Researcher: A glutamate on one helix of our target, an ABM domain-containing protein, meets both CDR1 and CDR3 of the starting nanobody.

The target sequence is: MKFVQIIDFETERLDEMEQLLEGARQRMEGQEGGPTHRILLKDRDTPGRYLAVIEFESFEEAMRNNERPETSQMAEQLGALCTRAPRFVNCDLVDSRELK

The starting nanobody is: QVQLVESGGGVVQPGRSLRLSCAASGFVLSVSDIGWYRQAPGKQRELVASINADDGTTNYADSVKGRFTISRDNSKNTMYLQMNSLKPEDTAVYYCAKDPLFSIDKKLYWGQGTQVTVSS

The two are predicted to dock like this:
Amino acid sequence: MKFVQIIDFETERLDEMEQLLEGARQRMEGQEGGPTHRILLKDRDTPGRYLAVIEFESFEEAMRNNERPETSQMAEQLGALCTRAPRFVNCDLVDSRELK
Amino acid sequence: QVQLVESGGGVVQPGRSLRLSCAASGFVLSVSDIGWYRQAPGKQRELVASINADDGTTNYADSVKGRFTISRDNSKNTMYLQMNSLKPEDTAVYYCAKDPLFSIDKKLYWGQGTQVTVSS
């Protein structure tokens, strides 16, 4: 069962966040067990608010990724770019369907 | 590279006060769930006080309400615990702790602790 983390955050520095995420993707290139899919959403009604949806192949793979020191370091670097404490929810993927 | 370093512990008489400090590095206090825990000899580690990162709400264990005050100075990236009217039952090793951002396993980062001894 796939695992998904949803992150609700606010930032004025999205470009810096994207640079951090690109660096992390490059470091994970060719490695097993990192995030497999990411959706970034911008709230149409609240300027500077975004939602990230981060998908992993399983809870076990997400736990393996969580145990890496560089993951924790990146999380704190991303947090430092937020204008408020980010909120997050850990989820199991119950269903995902192509409707059209 | 997340580090938490406690200081300010010592031996004091009942009724006196101590102020503990937790110097943080490798993360930003203002966006972090952080708190103070303590562990008395032979007991499990227990939460003493915490600050919610989202709205700044503070929480206290019943045994310390009205006597202890948690605070932070974001410009110094330092958290404090003001302990007034200390009692012998407050004797413990005090730890500062941080919830990791985006945590999946809920494991905390811990400092090494500072000893507080309240004895007559």

What surrounds that glutamate?

Modeller: It is Glu76, numbering each chain sequentially rather than by an antibody scheme. Around it the target presents helical residues such as Met63, Asn66 and Ala75, and strand residues such as Phe3, Gln5 and Phe88. All the structures and binding changes here are computed, and none is confirmed by experiment.

Researcher: What does K98N do in the nanobody's CDR3?

Modeller: It is predicted to be deleterious, so the starting design remains the current lead. Lys98 forms a salt bridge with the target's Glu76. Asparagine is shorter and uncharged, so losing that pairing is a plausible cause, but the mutant cannot be placed reliably on the target and its contacts are unknown.

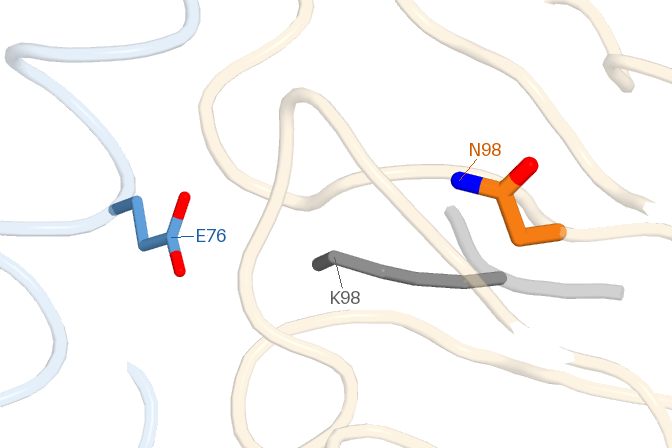
K98N beside the target's Glu76, with the old side chain in gray, the new one in orange and target residues in blue. Only one of the repeated predictions is pictured each time, with dashes for its possible hydrogen bonds; the description keeps to bonds found in a majority of the models.

Researcher: And D99E, next door?

Modeller: That is expected to help, and this design becomes the current lead. Asp99 has no consistent contact with the target, whereas Glu99 just reaches the target's Phe88. The mutation keeps the charge and adds a methylene, though so faint a contact hardly explains the gain.

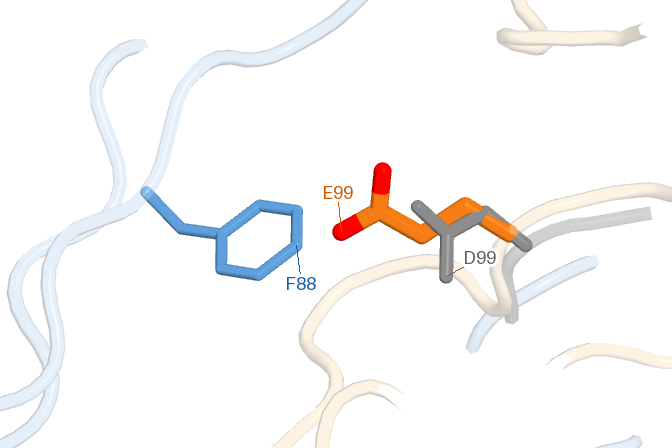
D99E with the target's Phe88.

Researcher: How about D54S in CDR2?

Modeller: The prediction is neutral, and the current lead keeps Asp54. The aspartate makes a salt bridge with the target's Arg87, while serine only grazes the target's Ala85. That bridge seems to contribute little, as can happen when water competes for both charges.

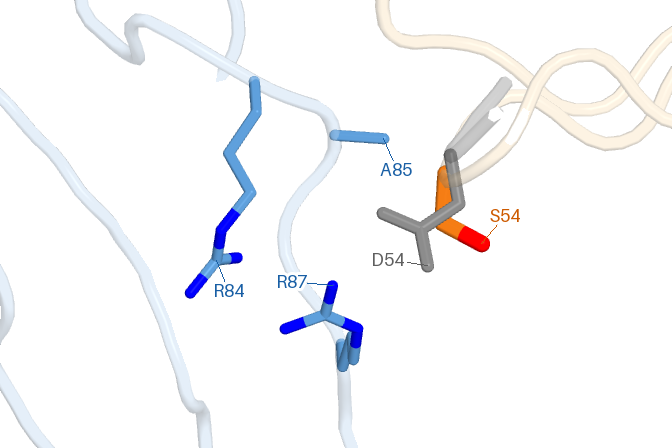
D54S with the target's Arg84, Ala85 and Arg87.

Researcher: Back in CDR3, what comes of P100R?

Modeller: It is predicted to be beneficial and is carried forward. Pro100 lightly brushes the target's Glu76 and Phe88, and arginine brushes these and Ser72. Elsewhere, the binder's Ile104 gains a backbone hydrogen bond to the target's Asn66, while the binder's Tyr109 loses a hydrogen bond to Ser72. Removing proline's constraint may let the loop settle differently.

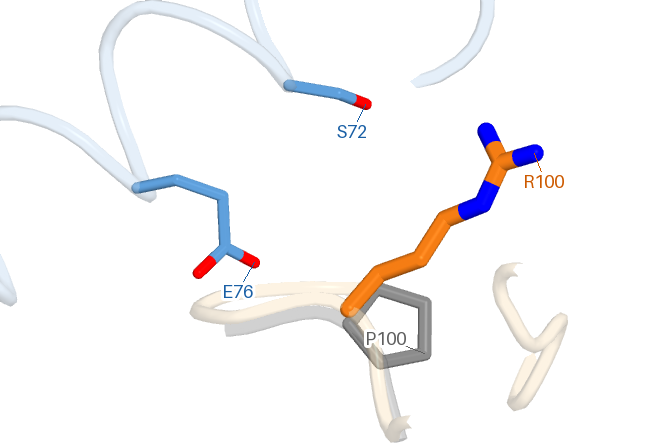
P100R near the target's Ser72 and Glu76.

Researcher: What happens with F102G?

Modeller: This mutation is expected to help, and it joins the current lead. Phe102 lies against the target's Ile7, Ala75, Leu78, Pro86 and Phe88. Glycine gives all that up, retaining only the backbone hydrogen bond to the target's Gln5.

Other binder residues adjust: Val31 now meets the target's Gly79, Leu101 reaches Phe88, and Tyr109 recovers its bond to Ser72. Meanwhile the binder's Phe27 loosens from the target's Glu76, and Ser103 loses a backbone hydrogen bond to the target's Asn90. My inference is that removing the ring, or freeing the backbone, lets neighboring residues seat better.

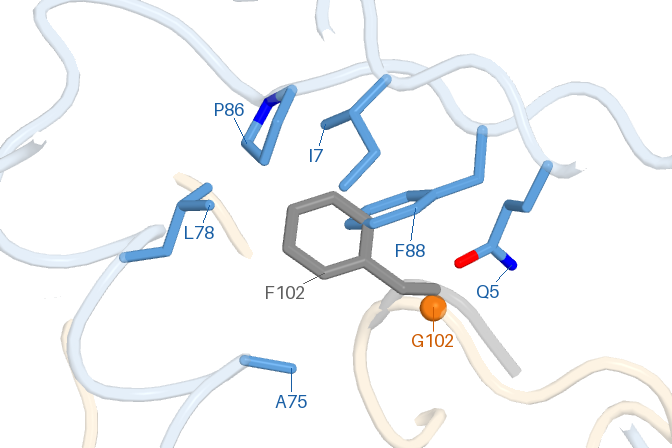
F102G among the target's Gln5, Ile7, Ala75, Leu78, Pro86 and Phe88.

Researcher: What about D54V?

Modeller: It is predicted to be neutral and is not kept. The salt bridge to the target's Arg87 again gives way to a glancing contact with Ala85. With polar serine and hydrophobic valine both tolerated, this CDR2 position looks permissive.

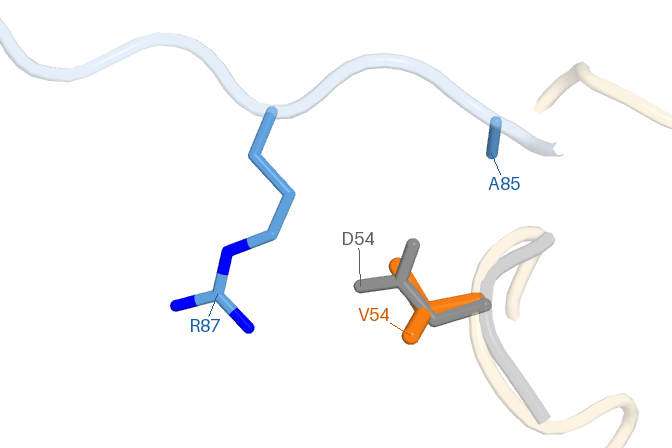
D54V with the target's Ala85 and Arg87.

Researcher: How does L101G fare in CDR3?

Modeller: It is expected to hurt badly, so Leu101 stays. Leucine nestles among the target's Ala75, Glu76, Pro86 and Phe88, spanning helix, loop and strand. Glycine preserves only the backbone hydrogen bond to Glu76. The binder's Val31 also leaves the target's Gly79, and the binder's Arg100 replaces Tyr109 in bonding to Ser72. The likely cost is an unfilled hydrophobic space.

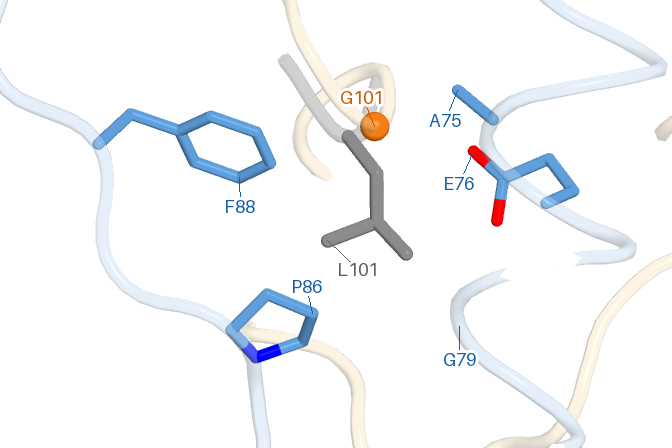
L101G among the target's Ala75, Glu76, Gly79, Pro86 and Phe88.

Researcher: And F27L+D54S, in CDR1 and CDR2?

Modeller: Together they are predicted to be beneficial, and both enter the current lead. Phe27 by now only skims the target's Glu76, whereas Leu27 rests against it. Ser54 gives up the bridge to the target's Arg87 and finds no lasting partner, and the binder's Val31 loses contact with the target's Arg84 and Ala85. The neutral result for D54S in an earlier design points toward the leucine, but F27L is never assessed alone, so the credit stays with the pair.

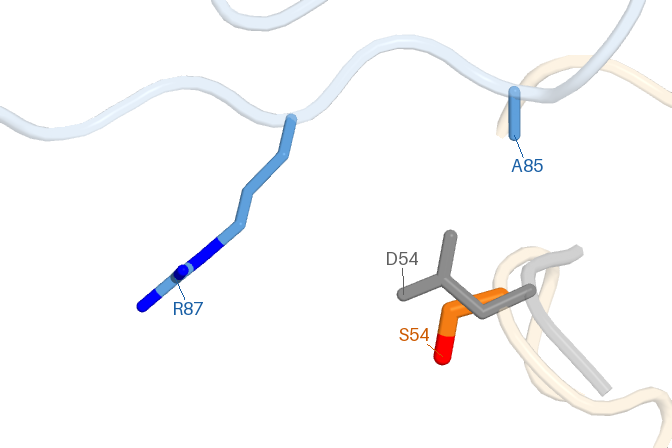
The D54S mutation of the pair, with the target's Ala85 and Arg87.

Researcher: What is the effect of G102Y in CDR3?

Modeller: It is predicted to be strongly deleterious, so Gly102 remains. Tyrosine presses against the target's Gln5, Thr71, Ala75 and Phe88 but forfeits glycine's backbone hydrogen bond to Gln5. The binder's Ile104 leaves the target's Asn90, and Arg100 bonds to the backbone of the target's Asn66. The target's Glu67 gains a salt bridge with the binder's Lys107 but also sits near the binder's like-charged Asp105. The ring appears to displace the surrounding loop.

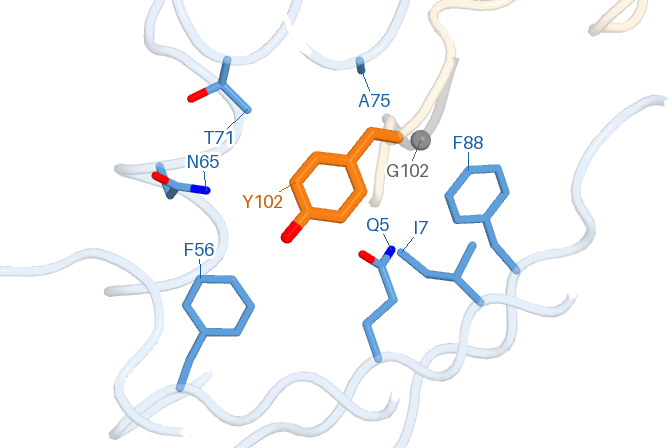
G102Y with target residues including Gln5, Thr71, Ala75 and Phe88.

Researcher: What does S30T do in CDR1?

Modeller: No real change is expected, and Ser30 is retained. Either side chain makes only marginal contact with the target's Ala85, which suggests an edge position with room for an extra methyl. The binder's Val31 picks up the target's Pro86 without evident benefit.

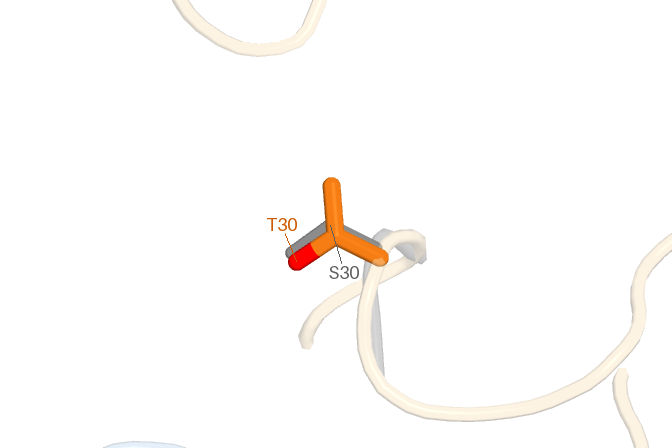
S30T, with no target residue near enough to be drawn.

Researcher: How about R100F in CDR3?

Modeller: This design is predicted to be neutral, and the current lead keeps Arg100. Arginine only skirts the target's Ser72 and Glu76. Phenylalanine settles against Ser72, but the binder's Tyr109 loses its hydrogen bond there. Two such different side chains faring alike suggests that the earlier gain comes from removing proline.

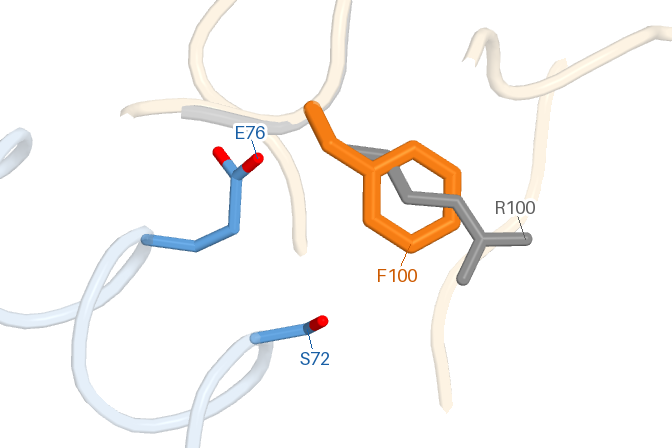
R100F near the target's Ser72 and Glu76.

Researcher: And I104V, further along that loop?

Modeller: That is expected to hurt considerably, so Ile104 stays. Isoleucine sits among the target's Phe3, Phe59, Ala62, Met63, Asn66 and Asn90. Valine, one carbon smaller, loses Ala62 and the backbone hydrogen bond to Asn66. The binder's Asp105 also loses its bond to Asn66, and a new salt bridge from Lys107 to the target's Glu67 does not compensate. This largely hydrophobic pocket seems to need isoleucine's full reach.

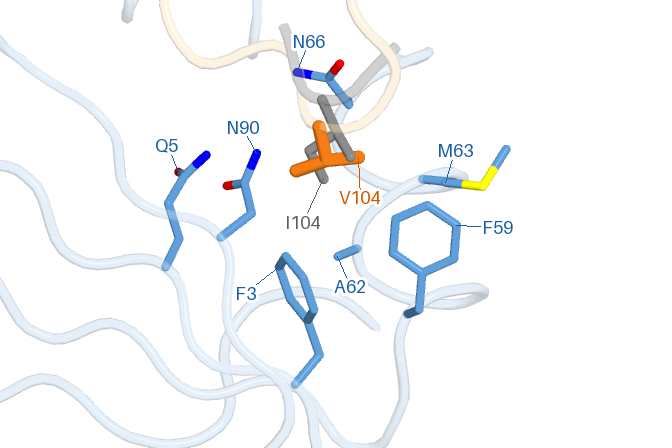
I104V with target residues including Phe3, Phe59, Ala62, Met63 and Asn66.

Researcher: What comes of K107N, also in CDR3?

Modeller: The predicted effect is neutral, and the mutation is not kept. Lys107 scarcely reaches the target's Glu67, and asparagine makes no persistent contact, so there is probably little to lose.

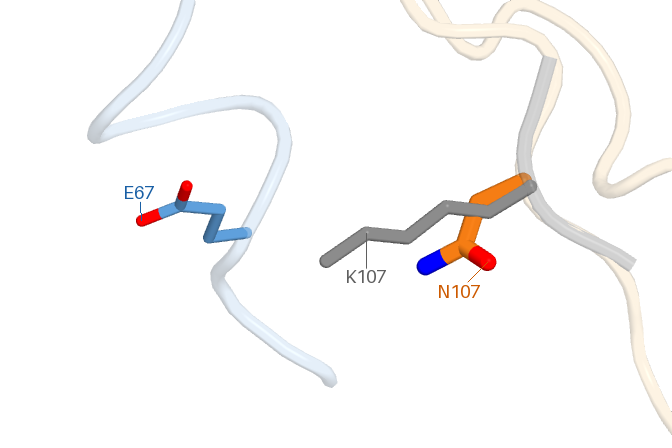
K107N with the target's Glu67.

Researcher: How does G102W fare?

Modeller: It is expected to hurt severely, leaving the current lead unchanged. Tryptophan contacts the target's Ile7, Ala75, Leu78 and Phe88 but lacks glycine's backbone bond to Gln5. The binder's Leu101 and Ile104 lose the target's Pro86 and Asn90, respectively, so the large ring may unseat both anchors.

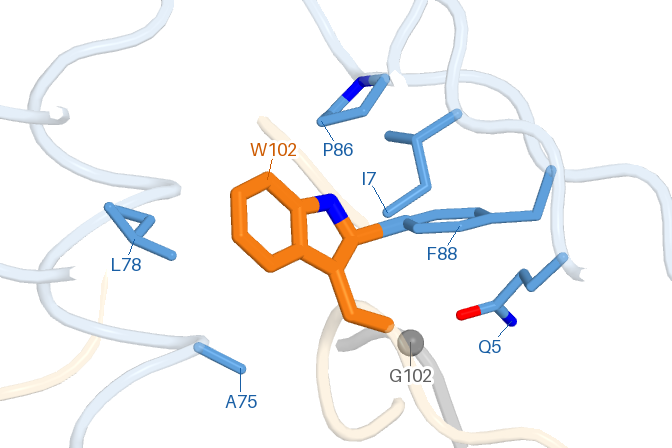
G102W among the target's Gln5, Ile7, Ala75, Leu78, Pro86 and Phe88.

Researcher: And G102R?

Modeller: Arginine is predicted to be highly deleterious and is not adopted. It hydrogen-bonds to the target's Gln5, replacing glycine's backbone bond, and lies along Ile7, Ala75 and Phe88. The binder's Ile104 loses its backbone bond to the target's Asn66, and Val31 shifts from the target's Gly79 to Ala85. Bulk is again the likely problem, perhaps worsened by a charge in nonpolar surroundings.

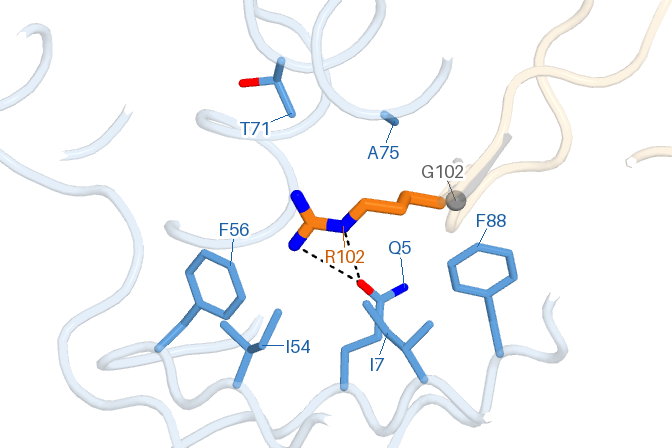
G102R with target residues including Gln5, Ile7, Ala75 and Phe88.

Researcher: What about G102F, which restores the starting residue?

Modeller: It is expected to hurt, though less than the other replacements, and glycine stays. Phenylalanine keeps the backbone bond to the target's Gln5 and regains Ile7, Ala75, Leu78, Pro86 and Phe88. The binder's Val28 gains a backbone bond to the target's Glu76, but Leu101 loses its own, along with its packing against Glu76 and Phe88. The ring seems to make its contacts at its neighbor's expense.

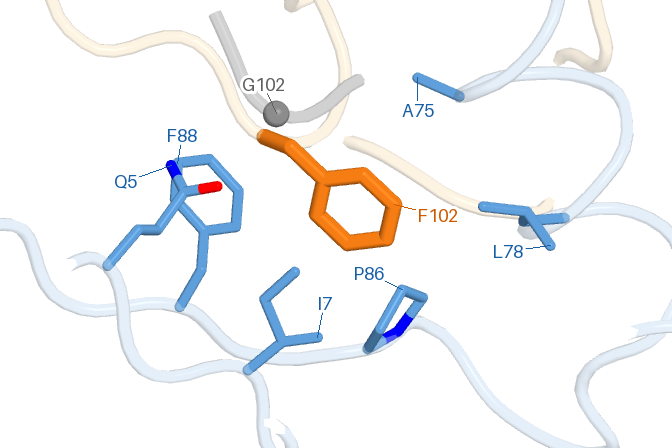
G102F among the target's Gln5, Ile7, Ala75, Leu78, Pro86 and Phe88.

Researcher: Which design is best overall?

Modeller: The one carrying F27L+D54S+D99E+P100R+F102G. It is predicted to bind far better than the starting nanobody, and its interface is modelled with confidence.

Its sequence is: QVQLVESGGGVVQPGRSLRLSCAASGLVLSVSDIGWYRQAPGKQRELVASINASDGTTNYADSVKGRFTISRDNSKNTMYLQMNSLKPEDTAVYYCAKERLGSIDKKLYWGQGTQVTVSS

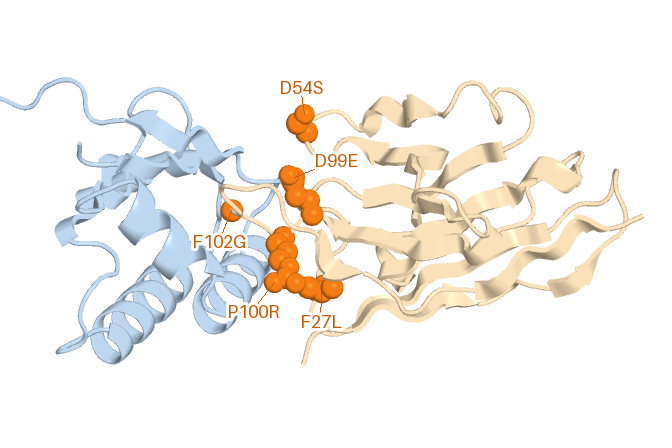
The final complex, with the target in pale blue, the binder in pale orange and side chains that differ from the start as orange spheres.

Researcher: So what does this target want from a binder?

Modeller: The predictions favor two aliphatic anchors in CDR3: Leu101 between the target's Ala75, Glu76, Pro86 and Phe88, and Ile104 in the pocket lined by the target's Phe3, Phe59 and Met63. Between them they favor Gly102, bonding through its backbone to the target's Gln5. The target's Glu76 appears to want a positive partner, Lys98, and also meets the binder's Leu27 and Tyr109. Glutamate is preferred to aspartate at binder position 99, while positions 30, 54 and 107 tolerate the mutations tried. The predictions argue against shrinking either anchor, removing the charge at 98, keeping proline at 100 or placing a bulky side chain at 102, whatever contacts it adds.